# Tuning a minibinder against a Culicoides sonorensis protein

The surface this binder covered in the models was a largely hydrophobic helical stretch and its neighbouring loops on CSON006049, a protein from Culicoides sonorensis. The binder, 91 residues long, faced it with its first and third helices. All structures and binding effects here came from computation, not from experiment.

Target sequence: MKHFCLIIKHHKSKIKMSAIWKNKKYKLEKSENFEEFLLALGVNYFLRKLGMSVVPVIEMIEDGEFYVLKQTTTIRNVELRFKPDEEFIEETPDGRKTRTVITFESENKLVQRQLDGKPVTIVREFYEDELVMTLTIDDVKCKRYYRRIT

Starting binder: MKILKKFKKLSKELRKFLKNVFKDLEKNDPNADFLRSLYEEGDKELKERLKKLYKKVDDNMSEEEFSKMFIKEIVDFANALGKRLEKKKKQ

Folding the sequences together gives this model.
């Protein structure tokens, strides 16, 4: 029993190197409360409508000690380059600079925390054919559902 | 896509977006005359901003340089227009 458990534990550690999100792109399919989230963030009317009109494609890439979260839209390509659990300066779409930390809760679940101003949390859960993004500010929770396209 | 071609495409799309947003806003608001006037002034201002921006755009720019410059202009314009919309609603 104990030897079998050690083998399973060791095997799971090696499986971590082939995360489900590798070589996959996810395209936004629908959103819940996204305009409400942007409003709580202080984004003005026209920029909220612009944000509602773009359809991002998300990809995560492993690059040595760094990970790169890429978000591609018609008008903007955004990259977050980070080391897990290490603070970095994030430039947000609305022009803020904030200290940010991204933590892996599991190999396929990321928690991004924006530390300056009102706390914003962005949780990304990667599945084989879907990415579920949960954005939280104060009492406002937004969900965005992405479908795999590659 | 060449940067100048991308600029022209995005500029056209942005002006179309502005028109559509105001169409929807007018549909649900009894202050249609104000909103129509705000759209006409806003579209004129947008055209002038894009015309000035065009002078700074060339095919030797990186995609990243272009994107930063274009997005900054959109944000600055949207902020200015948003302030005018909010000021009228407070009156």
């Amino acid at each position: 029993m104990k030897h079998f458990c050690l083998i399973i534990k060791h095997h799971k550690s090696k499986i971590k190197m082939s995360a489900i999100w590798k070589n996959k792109k996810y395209k936004l399919e629908k959103s819940e409360n996204f305009e409400e989230f942007l409003l709580a963030l202080g984004v003005n009317y026209f920029l909220r409508k612009l944000g509602m009109s773009v359809v991002p494609v998300i990809e995560m890439i492993e690059d040595g000690e760094f990970y790169v979260l890429k978000q591609t839209t018609t008008i903007r390509n955004v990259e977050l380059r980070f080391k897990p659990d290490e603070e970095f300066i994030e430039e947000t779409p609305d022009g803020r600079k904030t200290r940010t930390v991204i933590t892996f809760e599991s190999e396929n679940k990321l928690v991004q925390r924006q530390l300056d101003g009102k706390p914003v949390t962005i949780v990304r859960e990667f599945y084989e054919d879907e990415l579920v993004m949960t954005l939280t500010i104060d009492d406002v929770k937004c969900k965005r559902y992405y479908r795999r396209i590659t | 896509m060449k940067i100048l071609k991308k600029f022209k495409k995005l500029s056209k799309e942005l002006r179309k977006f502005l028109k559509n947003v105001f169409k929807d806003l007018e549909k649900n608001d009894p202050n249609a005359d104000f909103l129509r006037s705000l759209y006409e002034e806003g579209d004129k201002e947008l055209k002038e901003r894009l015309k000035k921006l065009y002078k700074k755009v060339d095919d030797n720019m990186s995609e990243e340089e272009f994107s930063k410059m274009f997005i900054k202009e959109i944000v600055d314009f949207a902020n200015a227009l948003g302030k005018r919309l909010e000021k009228k609603k407070k009156q």

At the start, the binder's first helix laid Leu10 against target Thr74, and Phe17, Val21, Phe22 and Leu25 across target Tyr45, Phe46, Lys49 and Leu50. On its third helix, Ile71 met target Ile75 and Arg76, Val75 and Ala78 met target Leu47, and Leu81 and Leu85 met target Phe46. Binder Asn79 hydrogen-bonded to target Asn44.

Each mutant was built on the best design so far, the baseline, and compared with it. Substitutions always refer to the binder.

## Mutant 1

In a word, the prediction for Leu10Val/Phe17Tyr/Leu81Tyr was worse, and by a lot. No reliable complex emerged, so the new contacts were unknown. The original residues had rested on target Thr74, Lys49, Leu50 and Phe46. Shortening one side chain and bringing two hydroxyls into greasy surroundings may have spoiled that fit.

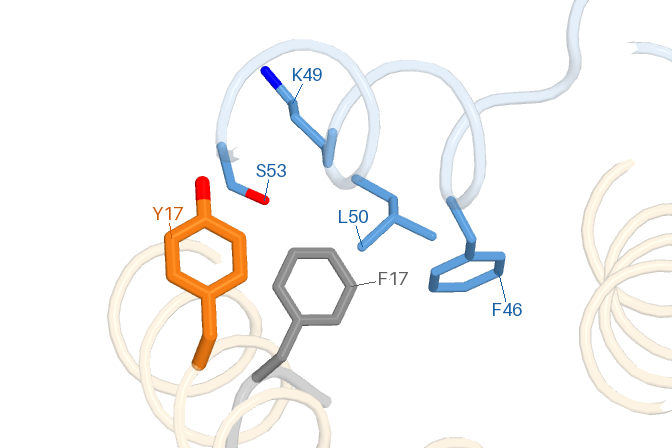
Phe17Tyr overlaid on the earlier pose near target Phe46, Lys49, Leu50 and Ser53, with the old side chain gray, the new one orange and target residues blue. Here and below, any dashes link polar atoms that lie close in one sampled model; only those that persist from model to model count as bonds in the text.

## Mutant 2

Ser67Ala/Ile71Phe/Ile74Gln/Leu81Phe left the predicted hold much looser than the baseline's. Binder Phe71 kept target Arg76 but lost Ile75, binder Gln74 only grazed the target, and Ala67 and Phe81 had no lasting contact. Target Phe46 traded binder residues 22, 81 and 85 for 17, 77 and 78, while binder Val75 left target Leu47. The helices seemed to have settled into a poorer arrangement.

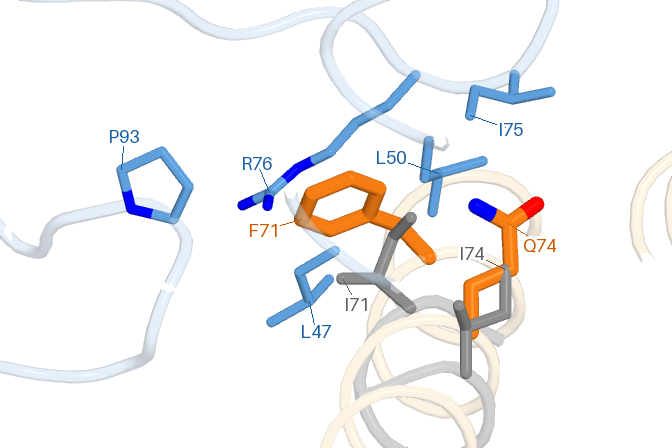
Ile71Phe and Ile74Gln with target Leu47, Leu50, Ile75, Arg76 and Pro93.

## Mutant 3

With Phe17Tyr/Val75Ala/Leu85Val, the binder was expected to bind far less avidly. The model could not place it with confidence. Binder Val75 had covered target Leu47, and binder Leu85 had reached target Tyr45 and Phe46, so trimming both plausibly left gaps. Tyrosine again replaced the phenylalanine facing target Lys49 and Leu50, but its own effect was not isolated.

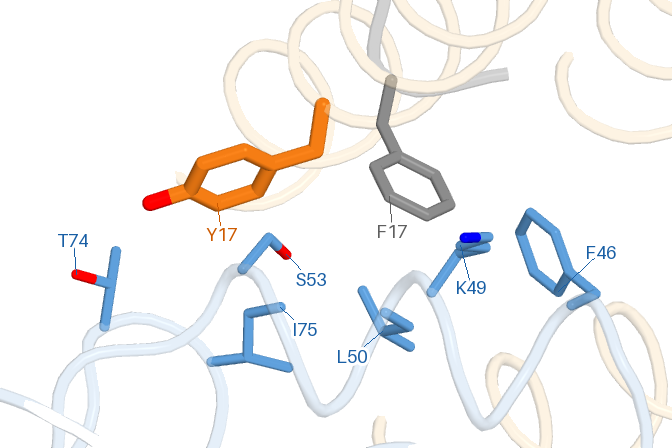
Phe17Tyr with target Phe46, Lys49, Leu50, Ser53, Thr74 and Ile75.

## Mutant 4

The computed verdict on Phe22Asn/Leu25Phe/Val75Thr/Asn79Gly was much worse, and the binding mode became uncertain. Polar groups replaced the hydrophobic partners of target Phe46 and Leu47, and a ring replaced the leucine against target Tyr45. Glycine also removed the side chain that had bonded to target Asn44, and it tends to destabilize helices. Any of these could have contributed.

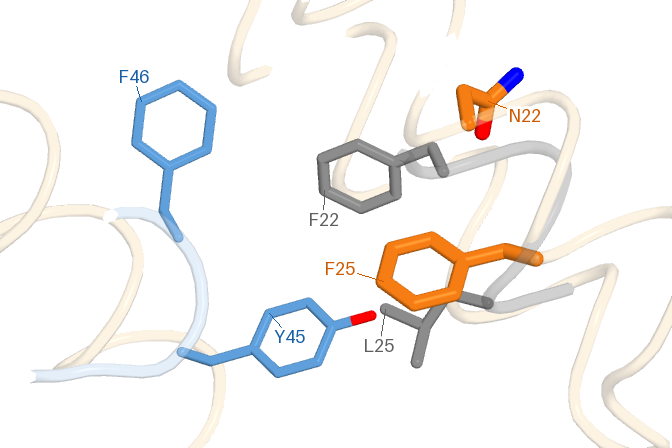
Leu25Phe and Phe22Asn beside target Tyr45 and Phe46.

## Mutant 5

Phe22Ser/Leu25Tyr/Ser67Gln/Gly82Phe left the modelled grip about as it was, and the baseline stayed. Binder Ser22 and Tyr25 lost their target contacts, and Gln67 remained peripheral. However, binder Phe82 lay against target Asn44, Tyr45 and Phe46, where glycine had only brushed Phe46.

Binder Leu14 and Phe17 also reached target Phe46 as Val21 and Leu81 left it. Binder Val21 gained a backbone hydrogen bond to target Tyr45, while binder Val75 lost target Leu47. The gains apparently offset the losses.

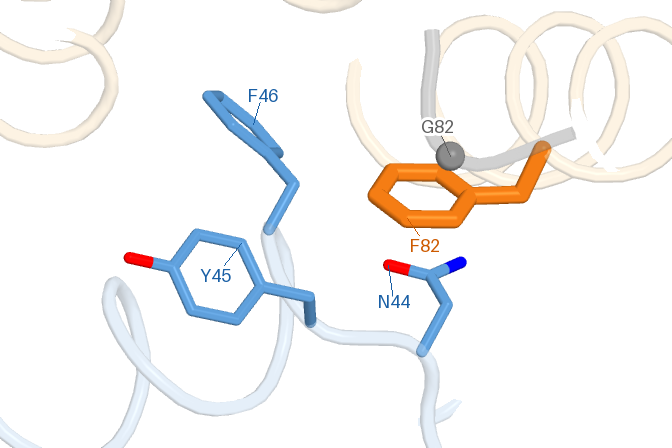
Gly82Phe beside target Asn44, Tyr45 and Phe46.

## Mutant 6

With Leu10Lys/Ile74Asp/Ala78Arg, predicted avidity for the target fell sharply, and no dependable pose was found. The substitutions put charges where nonpolar side chains had met target Thr74, skimmed Leu50 and touched Leu47. Burying a charge without a partner costs it favorable contact with water, a likely problem here.

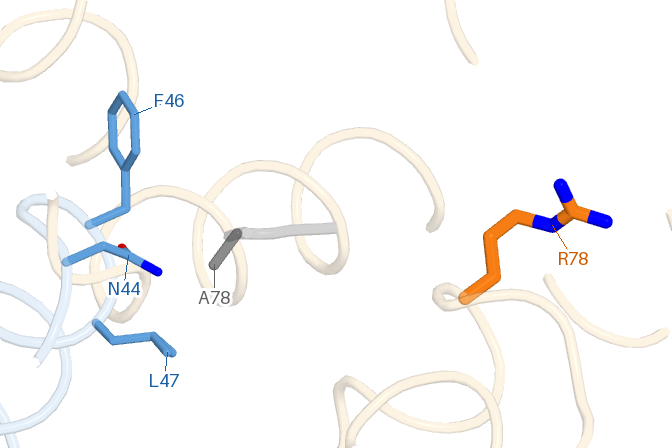
Ala78Arg overlaid on the earlier pose near target Asn44, Phe46 and Leu47.

## Mutant 7

Summed up in a word, Val21Ser/Ile71Ser/Ala78Leu was predicted to be better, and it became the baseline. Binder Ala78 had reached only target Leu47, whereas leucine spanned Phe46, Leu47 and Leu50, probably filling spare room in that hydrophobic patch.

Binder Ser21 gave up valine's packing on target Tyr45 and Lys49, but kept Phe46 and made a backbone hydrogen bond to Tyr45. Nearby, binder Asp24 formed a salt bridge with target Lys49. Binder Ser71 retained target Arg76 but no longer packed against Ile75. The gain belonged to the set as a whole.

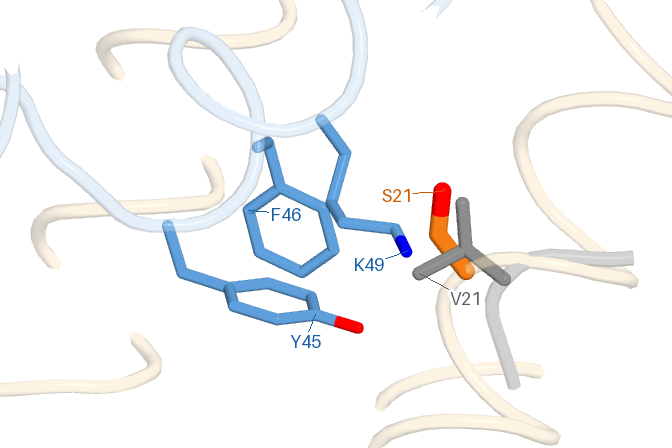
Val21Ser with target Tyr45, Phe46 and Lys49.

## Mutant 8

Leu18Phe/Ser21Phe/Leu85Lys loosened the computed hold greatly. Binder residue 18 lost target Phe46, and residue 85 kept that ring but lost Tyr45. Binder Phe21 packed against target Tyr45, Phe46 and Lys49, but without the backbone hydrogen bond. Target Lys49 lost both binder Phe17 and the bridge to Asp24, perhaps through crowding. A new contact between binder Ile74 and target Ile75 did not compensate.

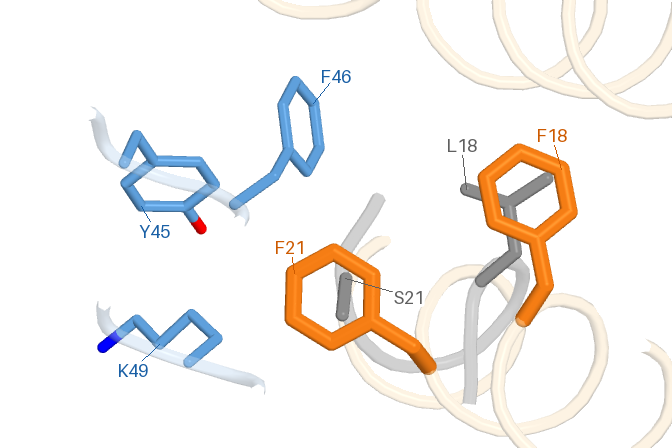
Ser21Phe and Leu18Phe near target Tyr45, Phe46 and Lys49.

## Mutant 9

With Phe17Leu/Glu40Lys/Gly82Asn/Lys90Ala, the binder was predicted to bind more avidly, and all four substitutions joined the baseline. Binder Leu17 covered target Lys49 and Leu50 as phenylalanine had, with less bulk. Binder Asn82 settled against target Asn44, which glycine had hardly reached, although binder Leu85 lost target Tyr45.

Binder positions 40 and 90 had no stable target contact before or after. Better packing or a steadier third helix might explain the gain, but the contacts did not settle it.

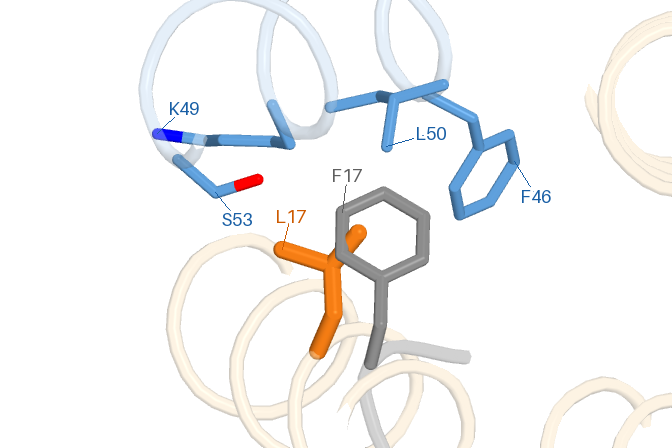
Phe17Leu with target Phe46, Lys49, Leu50 and Ser53.

## Mutant 10

The model's verdict on Ser21Trp/Leu81Phe/Leu85Asn was far worse. Binder Trp21 left target Tyr45 and Phe46, packing against Lys49 and Leu50 and hydrogen-bonding to Ser53. Binder Leu17 moved from that lysine and leucine to target Ser53, suggesting that the helix had slid, and the salt bridge disappeared.

Binder Phe81 still met target Phe46, but binder Asn85 scarcely did. A new bond from binder Ser67 to the backbone of target Asn77 was not enough.

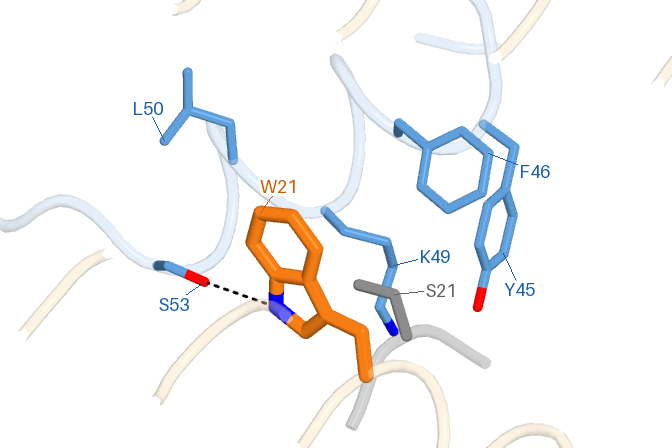
Ser21Trp with target Tyr45, Phe46, Lys49, Leu50 and Ser53.

## Mutant 11

Lys2Thr/Asn28Lys/Glu48Asp/Tyr54Lys left the predicted hold essentially unchanged, and none of the substitutions was kept. These binder positions made no persistent contact with the target in either form, which probably explained their tolerance.

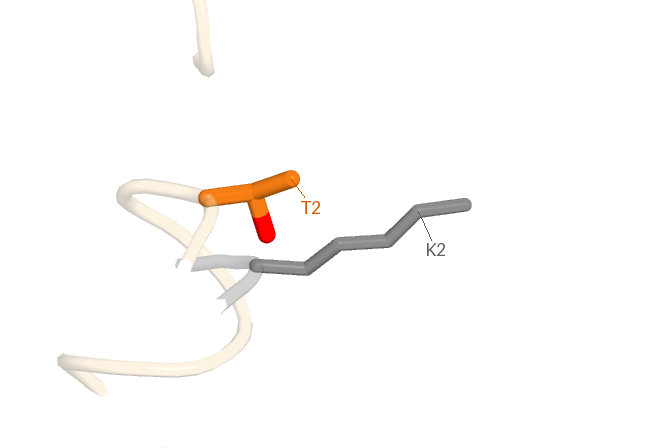
Lys2Thr, with no target residue close enough to be drawn.

## Mutant 12

With Phe22Trp/Val75Trp/Leu78Trp/Asn82Thr, expected binding was far less avid, and the model found no convincing placement. The original side chains had fitted around target Asn44, Phe46, Leu47 and Leu50. Three tryptophans may simply have been too bulky for surfaces that already met.

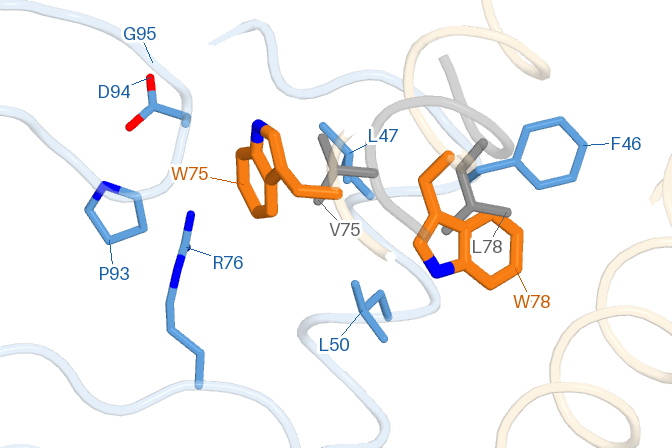
Leu78Trp and Val75Trp with target Phe46, Leu47, Leu50, Arg76, Pro93, Asp94 and Gly95.

## Mutant 13

Phe22Thr/Leu81Lys/Leu85Asn came out much worse in the prediction, with no trustworthy complex to inspect. All three original residues had enclosed target Phe46, and all became polar or charged. Unlike mutant 5, this one added no large hydrophobic group, so the ring probably lost much of its cover.

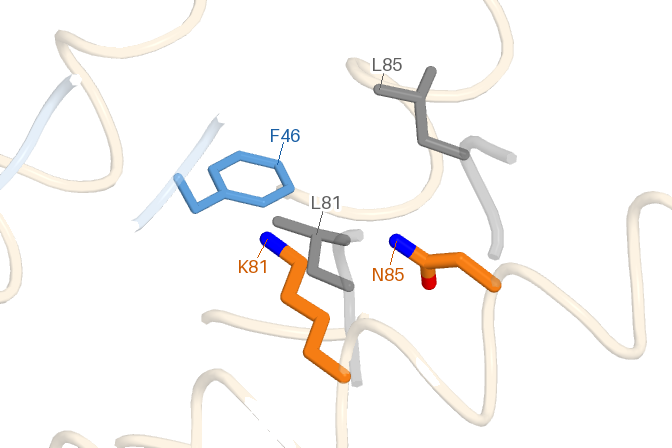
Leu81Lys and Leu85Asn near target Phe46.

## Mutant 14

Ser21Tyr/Leu78Trp/Leu81Ile left the modelled grip far looser. Binder Trp78 kept target Phe46 and gained packing and a hydrogen bond with Asn44, but abandoned Leu47 and Leu50. Binder Tyr21 touched only target Tyr45, without the backbone bond. Binder Ile81 came away from target Phe46, and the salt bridge broke. The larger rings appeared to fit less well, covering less of the hydrophobic patch.

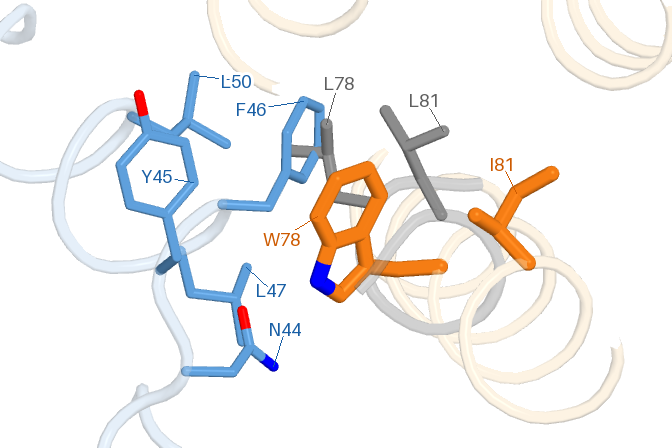
Leu78Trp and Leu81Ile with target Asn44, Tyr45, Phe46, Leu47 and Leu50.

## Mutant 15

With Lys6Gln/Leu17Glu/Ser71Glu/Leu85Arg, the binder was predicted to bind much less avidly. Binder Glu71 packed against target Ile75 and Arg76 and formed a salt bridge with the arginine. Binder Arg85 reached target Tyr45 as well as Phe46, and binder Leu38 also met Phe46.

The first helix, though, let go in several places. Residue 6 lost its faint touch on target Thr74, residue 17 lost target Lys49 and Leu50, Ser21 lost its backbone bond and target Phe46, and Asp24 lost its bridge. Those losses seemingly outweighed the new ion pair.

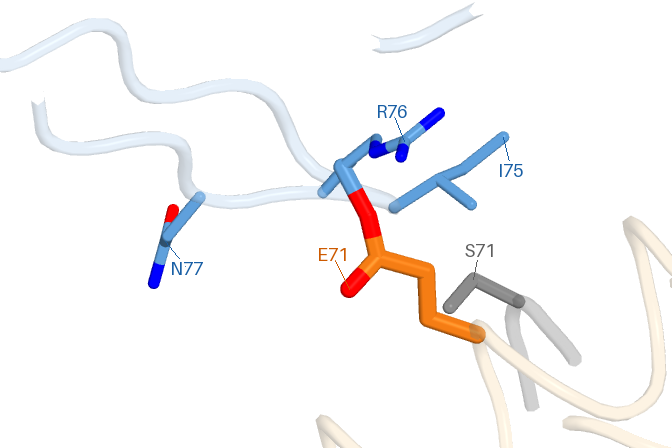
Ser71Glu beside target Ile75, Arg76 and Asn77.

## Mutant 16

For Asn79Ser/Leu81Trp/Leu85Phe, the computed answer was worse, by a wide margin. Both new rings still packed against target Phe46, and binder Asn82 joined them. The shorter binder Ser79 lost the hydrogen bond to target Asn44 and only skimmed that residue and Leu47. The missing bond may have mattered, but the contacts did not fully explain so large a drop.

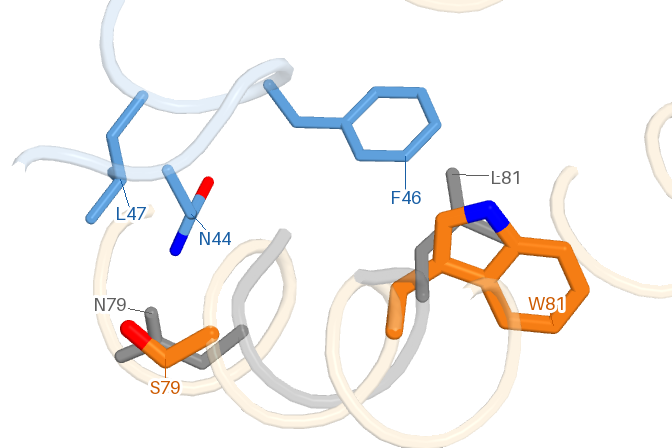
Asn79Ser and Leu81Trp near target Asn44, Phe46 and Leu47.

## Mutant 17

Leu17Ile/Ser21Asp/Leu78Val left the predicted hold much weaker. Binder residues 17 and 21 lost their former partners, with Ile17 brushing target Ser53 and Asp21 hydrogen-bonding to it. Binder Val78 fell short of target Leu50, binder Val75 lost target Leu47, and the salt bridge vanished.

Binder Asn82 gained bonds to target Asn44 and the Tyr45 backbone, and binder Ile74 met target Ile75. Even so, the two beta-branched replacements seemed poor stand-ins for leucine's reach.

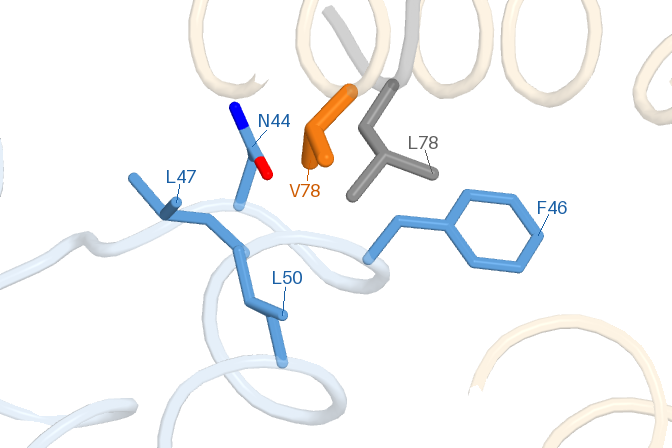
Leu78Val with target Asn44, Phe46, Leu47 and Leu50.

## The best design and what the target wanted

Mutant 9 was the best overall, with a confidently modelled interface and far better predicted binding than the start. It carried Phe17Leu/Val21Ser/Glu40Lys/Ile71Ser/Ala78Leu/Gly82Asn/Lys90Ala.

Final binder: MKILKKFKKLSKELRKLLKNSFKDLEKNDPNADFLRSLYKEGDKELKERLKKLYKKVDDNMSEEEFSKMFSKEIVDFLNALNKRLEKKKAQ

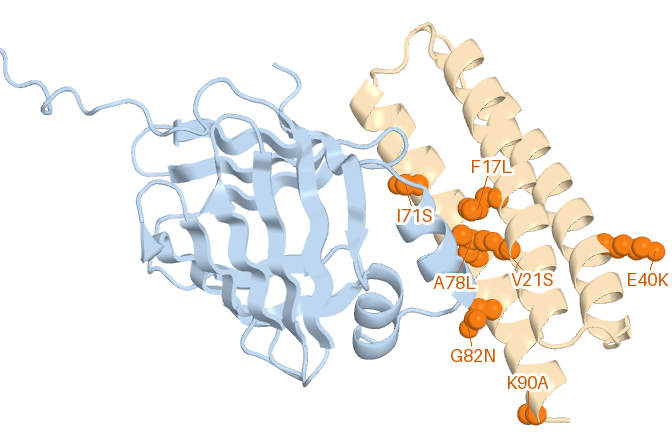
The final complex, with the target pale blue, the binder pale orange and side chains that differ from the start as orange spheres.

The predictions favored close hydrophobic cover for target Phe46, supplied by binder Phe22, Leu25, Leu78, Leu81 and Leu85. Binder Leu78 also spanned target Leu47 and Leu50, flanked by binder Val75 and Leu17, while binder Leu10 rested on target Thr74. Leucine-sized side chains suited most of these sites.

Around that core, the models favored a small serine at binder position 21, with its backbone bond to target Tyr45, and binder Asp24 paired with target Lys49. Asparagines at binder positions 79 and 82 suited target Asn44.

Because substitutions always came in groups, the cautions applied to combinations. The predictions disfavored those that put charges in the hydrophobic patch, added bulky rings at binder positions 21 or 78, or replaced binder Leu81 or Leu85. They also disfavored stripping cover from target Phe46 without supplying it elsewhere.